A phenylalanine just short of the C-terminus is the signature residue of this site, the center of an aromatic cluster that lies alongside a polar, histidine-bearing stretch. The target is a PemK/MazF family toxin from a Bacillaceae type II toxin-antitoxin system. All structures and binding outcomes here are computer predictions, not measurements.

Target: MIRMMDIMMFEKRDIVLVPFPFSDKDASKRRPAVILSHNEHYRRYGKYVCAAITSQANSKLRNRYEYKLMDTLSVGLIYADQWVLPNKIFTIEDRLIIKKLGAMSEYDFNQVISMFYEIFF

Starting binder: DDDDDDDEFLLAAFAIFGDDIELARDAIAILIYEIGFRKSDKQLLKLARKALGGNKKKAKKLLKFIRKHGKNLSYEEFLNEYERIKNQ

In silico complex, binder last:
């Protein structure tokens, strides 16, 4: 049995479950996140670039840093109302990703990318 | 003028990425690839400058490459040119 069978491969727009806060200190907490990067980014740099997903929104910041997903339960999320946080970007190695939940719709993903752009301008 | 834009970018990048400058540059490169055909040359040049350490010549080179190849540019082709320009 080759060890390659233990390696998980993830794609851009995948919704994954990751440990939170992304350290060993309290790995009992888990949070969904969307993969922003292509497989070629992982192959070259050994990491996935992700944005966090939350079930709790801050109404004062909603229009700047929180994108409300159109498709949630249909793409493997467990709450009907969830948001991507384009200002909560992080990297993670494949071995720390717990599992794939689903894949974000192209529409939602493109809106996340647009909002990420707006943070800098 | 351009220095003011660089300071504003650095403040936003620090708020999001903290001390992780390589994450910031990688995230901006991903952003450039994903959004580059939806933004004007001026907008994309500003992003490219941030990704390339403020270097206008390198940023213009990257922008020219993206426009020449169009929407069929693969991420691998983009990364190859991005890294080549960055390491000049």
């Amino acid at each position: 049995m080759i060890r390659m069978m233990d390696i998980m491969m993830f794609e851009k727009r995948d919704i994954v479950l990751v440990p939170f806060p992304f350290s060993d200190k309290d790995a009992s907490k888990r949070r969904p996140a969307v993969i922003l990067s292509h497989n070629e980014h992982y192959r070259r740099y050994g990491k996935y670039v992700c944005a966090a997903i939350t079930s709790q929104a801050n109404s004062k910041l909603r229009n700047r840093y929180e994108y409300k997903l159109m498709d949630t339960l249909s793409v493997g999320l467990i709450y009907a109302d969830q948001w991507v946080l384009p200002n909560k970007i992080f990297t993670i190695e494949d071995r720390l990703i717990i599992k794939k939940l689903g894949a974000m719709s192209e529409y939602d993903f493109n809106q996340v990318i647009s909002m990420f752009y707006e943070i800098f301008f | 003028d351009d220095d003011d834009d660089d300071d504003e970018f650095l403040l936003a990048a620090f708020a999001i990425f903290g001390d992780d400058i390589e994450l910031a540059r990688d995230a901006i490169a991903i952003l450039i690839y994903e959004i580059g055909f939806r933004k004007s040359d001026k907008q994309l040049l500003k992003l490219a400058r941030k990704a390339l350490g403020g270097n206008k010549k390198k940023a213009k080179k990257l922008l020219k490459f993206i426009r020449k190849h169009g929407k069929n540019l693969s991420y691998e082709e983009f990364l190859n040119e991005y890294e080549r320009i960055k390491n000049q």

That phenylalanine is the target's F120, and its aromatic neighbors are F116, Y117 and F121. Binder helices 1 to 3 meet this cluster, helix 2 also reaches the target's K12 and H38, and helix 5 faces the polar stretch from H38 to Y45. Every mutation is in the binder, and each candidate is compared with the template, the best design so far.

## Candidate 1: K46->I

K46->I leaves the predicted stability of the complex about the same, and is not kept. On helix 3, isoleucine rests against target F121 just as lysine does. The carbon stem of lysine probably supplies enough nonpolar surface already.

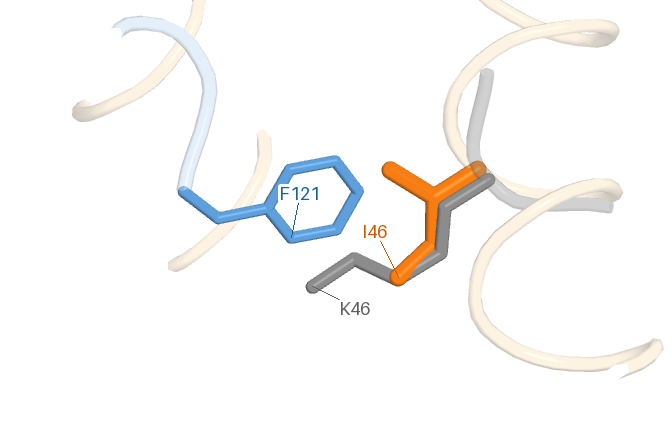
K46->I beside target F121, with the old side chain gray, the new one orange and target residues blue. Here and below, any dashes link polar atoms that lie close in one sampled model; only those that persist from model to model count as bonds in the text.

## Candidate 2: Y75->S

Y75->S is predicted to stabilize the complex. The helix 5 tyrosine lies against target H38, E40 and H41, hydrogen-bonding to H41, whereas serine touches only H38. The binder shifts: its Q43 gains a hydrogen bond to target Y117, while its D26 loses a salt bridge to target K47. Removing the ring may let the binder settle better. This becomes the template.

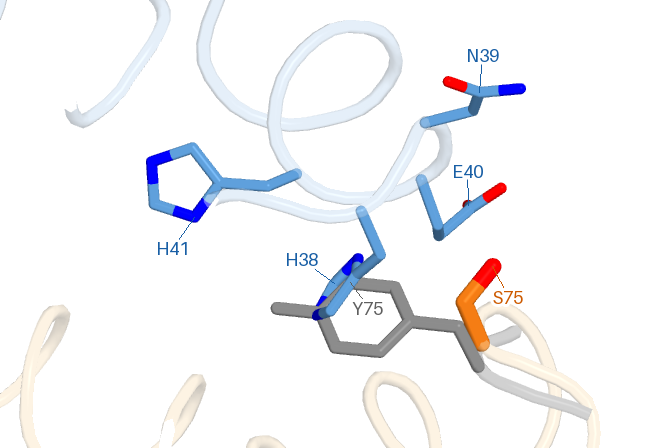
Y75->S with target H38, N39, E40 and H41.

## Candidate 3: D26->Q/I35->L

With D26->Q/I35->L, the complex is predicted to be strongly destabilized. Both sit on helix 2. Glutamine keeps target H41 and adds Y45, and leucine keeps target I113 and adds Y117. Elsewhere, binder L23 leaves target V49 and F90, and the Q43 hydrogen bond disappears. The contacts do not reveal which mutation is responsible.

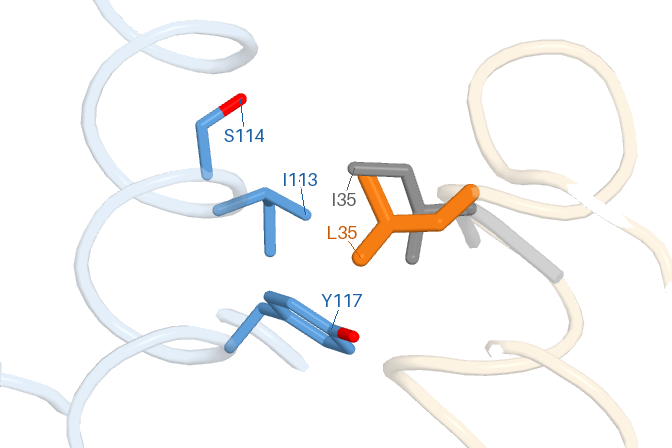
I35->L with target I113, S114 and Y117.

## Candidate 4: S75->F

S75->F is predicted to destabilize the complex. Phenylalanine restores the contacts with target E40 and H41 that serine lacks, and the binder moves again. Both aromatic residues now trail serine, which suggests that the ring's bulk is the problem.

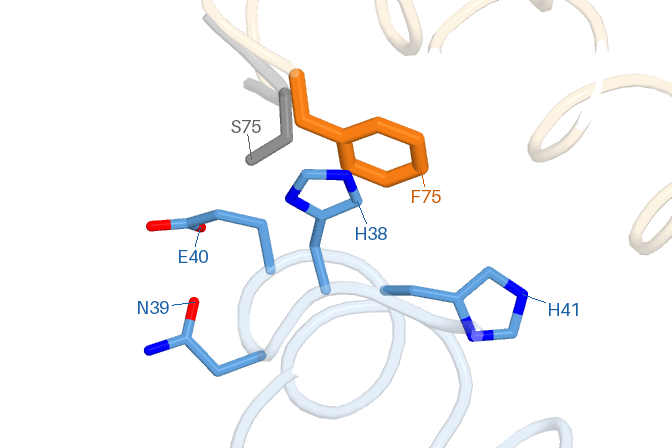
S75->F with target H38, N39, E40 and H41.

## Candidate 5: L47->M

Predicted stability is essentially unchanged by L47->M, so the template stays. Like leucine, the flexible methionine on helix 3 nestles against target Y117 and F121. Binder I28 and K50 gain contact with F121 while L31 loses target F120, apparently an even trade.

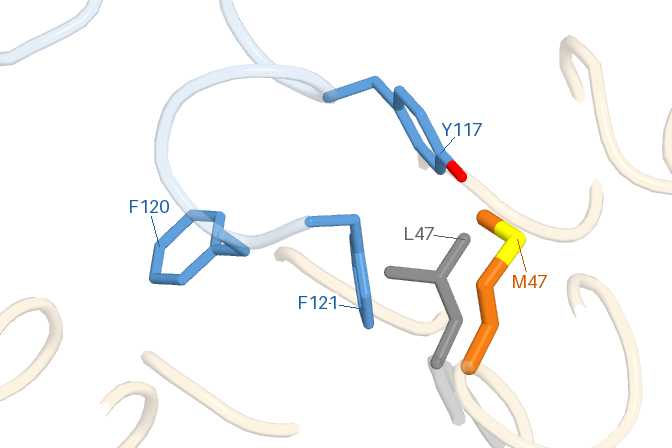
L47->M with target Y117, F120 and F121.

## Candidate 6: L79->Y

The prediction for L79->Y is a destabilized complex. Leucine on helix 5 spans target H38, E40, R44 and Y45; tyrosine exchanges H38 for H41. Binder E34 gains a hydrogen bond to H38, but this does not compensate. A ring may again be too bulky for the polar stretch.

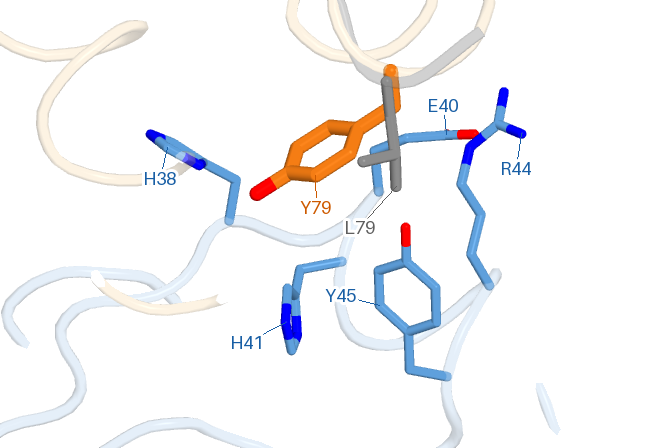
L79->Y with target H38, E40, H41, R44 and Y45.

## Candidate 7: L31->F/Y33->F

L31->F/Y33->F is predicted to destabilize the complex severely, and no reliable binding arrangement emerges. In the template, L31 on helix 2 fits among target F116, Y117 and F120, while Y33 touches H38. A ring at 31 could overfill that space, although the hydroxyl lost at 33 may also matter.

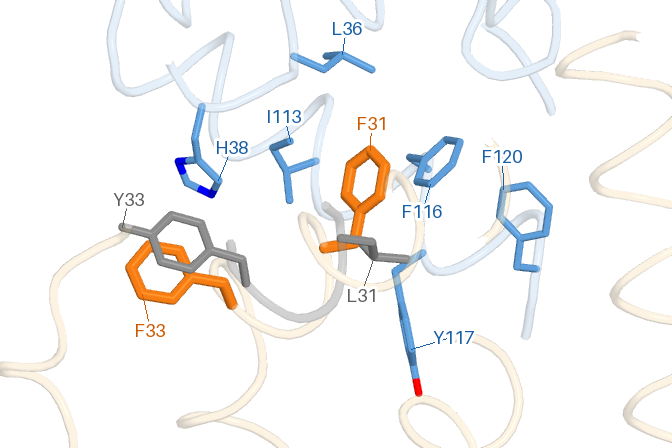
L31->F/Y33->F with target L36, H38, I113, F116, Y117 and F120.

## Candidate 8: D26->Q/L47->M

Together, D26->Q/L47->M are predicted to stabilize the complex, and both enter the template. The longer, neutral glutamine reaches target Y45 as well as H41, and methionine retains Y117 and F121. As the binder shifts, its A12, I16 and I28 pick up target F120, I89 and F121, respectively, while L23 gives up several contacts.

Since L47->M alone makes little difference, the gain seems to need Q26, by itself or in concert with M47. That also casts suspicion on I35->L in candidate 3.

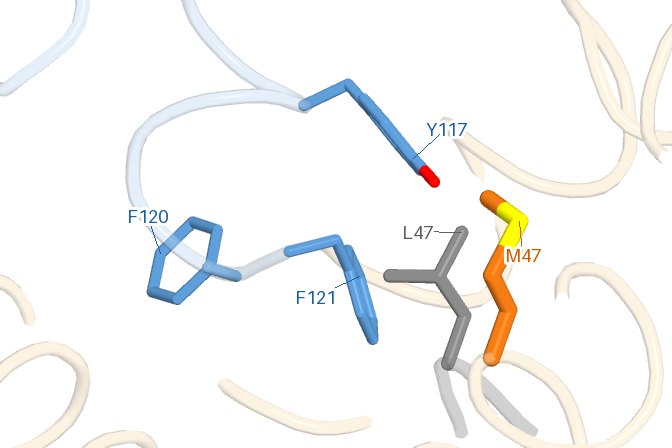
L47->M with target Y117, F120 and F121.

## Candidate 9: Y33->A/K50->Q

Y33->A/K50->Q is expected to destabilize the complex. Alanine loses the tyrosine's contact with target H38, while glutamine on helix 3 touches F121 as lysine does. Binder L79 also slips off target H38 and R44. Uncovering H38 is a plausible cause, but neither mutation is tested alone.

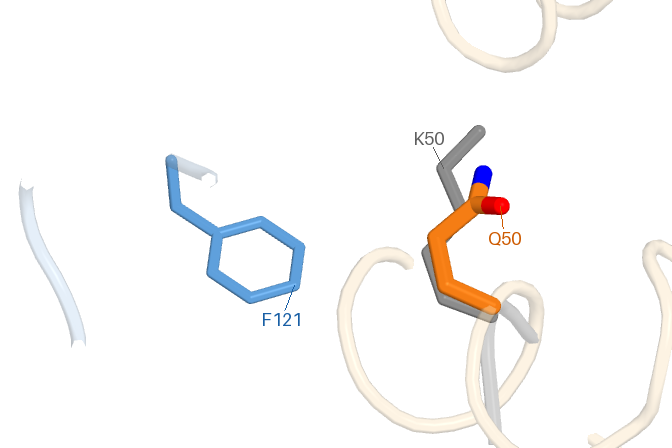
K50->Q beside target F121.

## Candidate 10: F9->L/F17->Y

A large predicted destabilization follows F9->L/F17->Y, with no dependable placement of the binder. In the template both helix 1 rings lie against target F120, and F17 also meets I89. Leucine offers less surface, and tyrosine brings a hydroxyl into nonpolar surroundings; either could be costly.

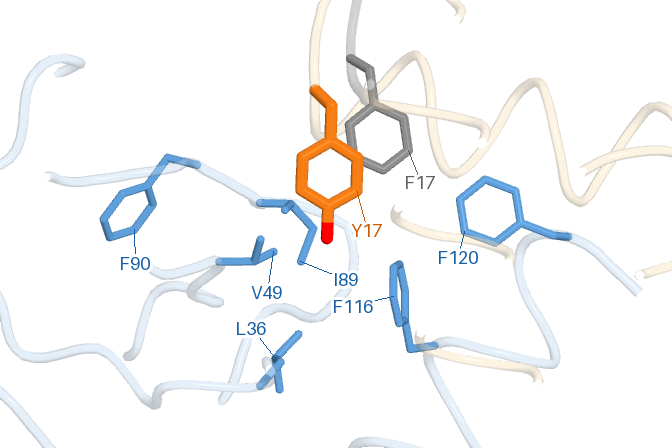
F17->Y, overlaid on the template's pose, with target V49, I89, F116 and F120.

## Candidate 11: K39->E/S75->Q

K39->E/S75->Q is predicted to destabilize the complex greatly, leaving its geometry uncertain. The template's loop residue K39 leans on target Y117, and S75 on H38. Glutamate reverses the charge beside an aromatic ring, while glutamine puts bulk back at 75. Their effects cannot be separated.

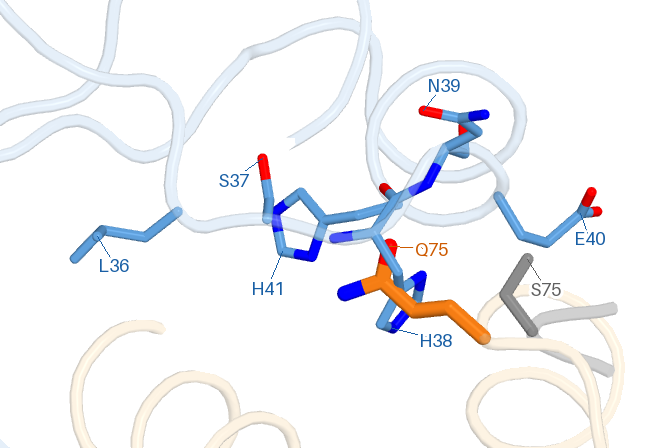
S75->Q, overlaid on the template's pose, with target H38, N39, E40 and H41.

## Candidate 12: L31->Y/K50->R

For L31->Y/K50->R, the model predicts a sharply destabilized complex and finds no convincing fit. The template's L31 contacts target F116 and Y117, and K50 contacts F121. Arginine preserves the charge, so crowding by a ring at 31 is the likelier explanation, echoing candidate 7, though it remains unproven.

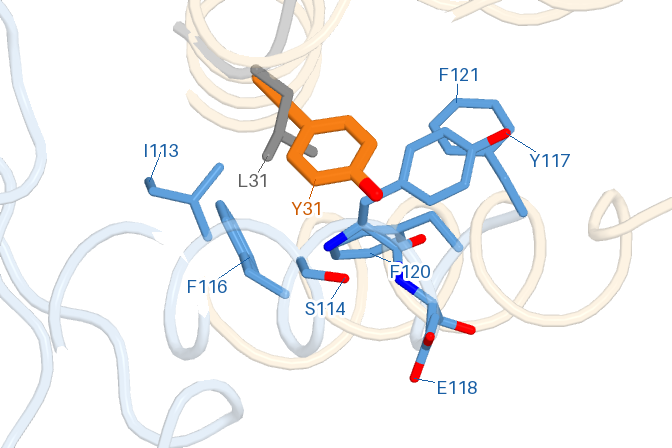
L31->Y, overlaid on the template's pose, with target I113, F116, Y117 and F120.

## Candidate 13: Q26->N/L79->Y

Q26->N/L79->Y is predicted to destabilize the complex substantially. The shorter asparagine keeps target Y45 but loses H41, and tyrosine again trades target H38 for H41. L79->Y alone costs less on the earlier template, hinting that shortening residue 26 adds to the penalty.

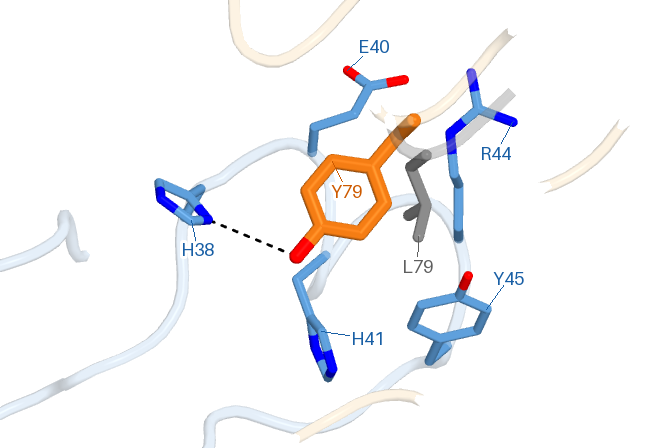
L79->Y with target H38, E40, H41, R44 and Y45.

## Candidate 14: Q26->I/E76->V

Strong destabilization is predicted for Q26->I/E76->V. Isoleucine retains target H41 and Y45, and valine on helix 5 still touches target E40 while removing a clash of like charges. Binder E83 gains a salt bridge to target R44, but it and L79 stop packing against Y45. These contacts do not readily explain so large a loss; branched nonpolar side chains may suit this polar surface poorly.

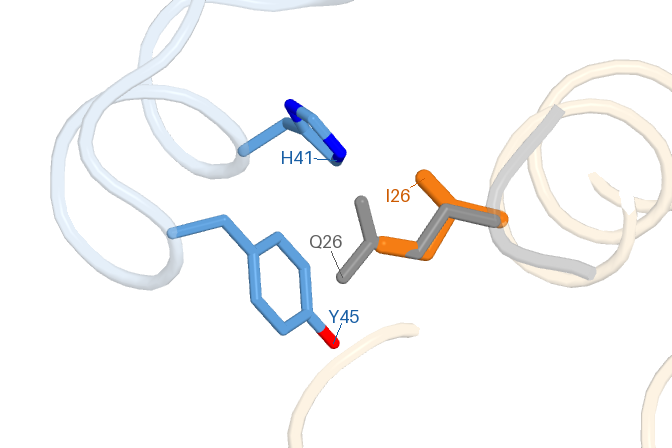
Q26->I with target H41 and Y45.

## Candidate 15: L31->V

L31->V by itself is predicted to destabilize the complex severely. The shorter valine keeps target Y117 but exchanges F116 for F120. Helix 1 is affected too: binder F9 and A12 leave F120, and I16 leaves target I89. Leucine's size and shape appear to set the seating of the surrounding helices.

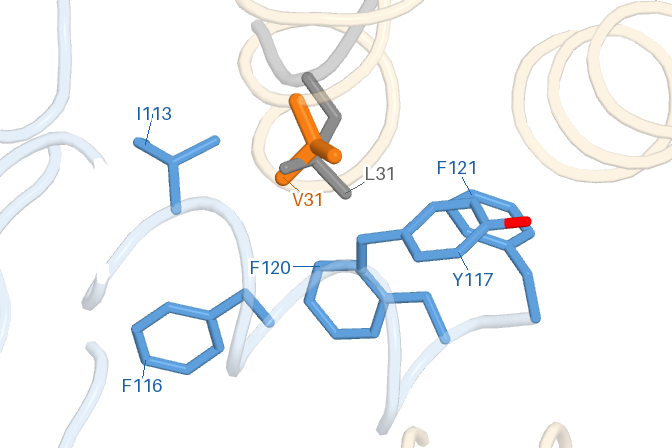
L31->V with target I113, F116, Y117, F120 and F121.

## Candidate 16: E34->H/L79->M

The complex is predicted to be greatly destabilized by E34->H/L79->M, and the binder cannot be placed with confidence. In the template, E34 on helix 2 touches target I113 and forms a salt bridge with K12, which histidine cannot replace. That is a likely cause, though methionine may also disturb the fit of residue 79 against target R44 and Y45.

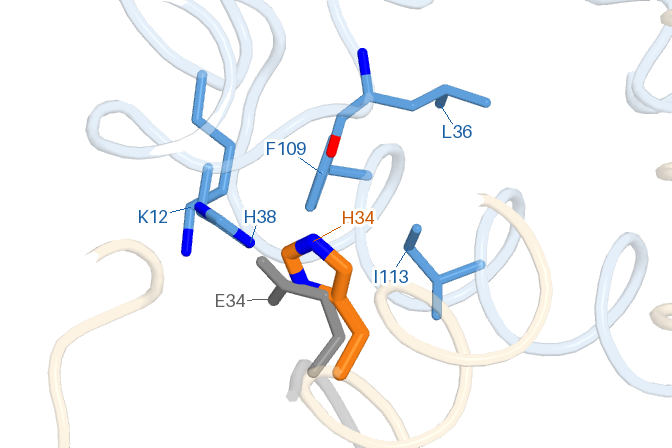
E34->H, overlaid on the template's pose, with target K12, L36, H38, F109 and I113.

## Candidate 17: I35->W/E76->R

I35->W/E76->R is predicted to destabilize the complex markedly, yielding no trustworthy arrangement. The template's I35 sits against target I113 and Y117, where tryptophan may not fit. Arginine could in principle attract target E40, which the template's E76 repels, but any such benefit is hidden in this pair.

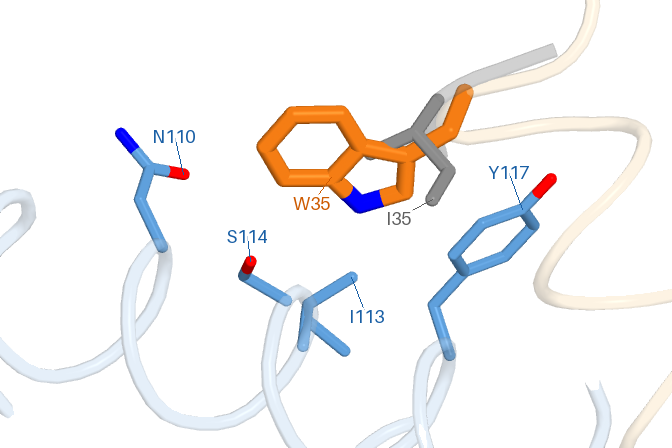
I35->W with target N110, I113, S114 and Y117.

## What the target wants

The best design is candidate 8, carrying D26->Q/L47->M/Y75->S. It is predicted to form a far more stable complex than the starting binder, with a confidently modelled interface.

Final binder: DDDDDDDEFLLAAFAIFGDDIELARQAIAILIYEIGFRKSDKQLLKMARKALGGNKKKAKKLLKFIRKHGKNLSSEEFLNEYERIKNQ

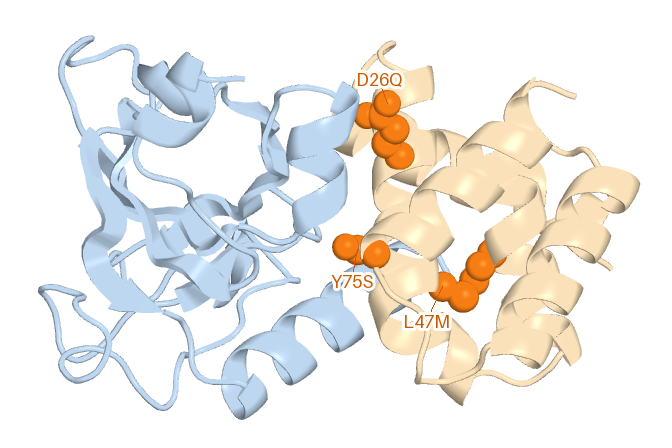
The final complex, with the target pale blue, the binder pale orange and side chains that differ from the start as orange spheres.

Against the target's aromatic cluster, the predictions favor closely fitted nonpolar side chains: leucine at binder position 31, isoleucine at 35, and phenylalanines at 9 and 17. The evidence is firmest at 31, since the others change only in pairs. Helix 3 is more forgiving, accepting lysine or isoleucine at 46 and leucine or methionine at 47.

On the polar side, the predictions favor a small serine at binder position 75, leucine at 79, and glutamine at 26, in company with M47, reaching target H41 and Y45. More tentatively, they support keeping binder Y33 against target H38 and binder E34 paired with target K12. They argue against resizing residue 31, placing rings at 75 or 79, and assuming that an extra contact or the removal of a repulsive charge will by itself improve a design.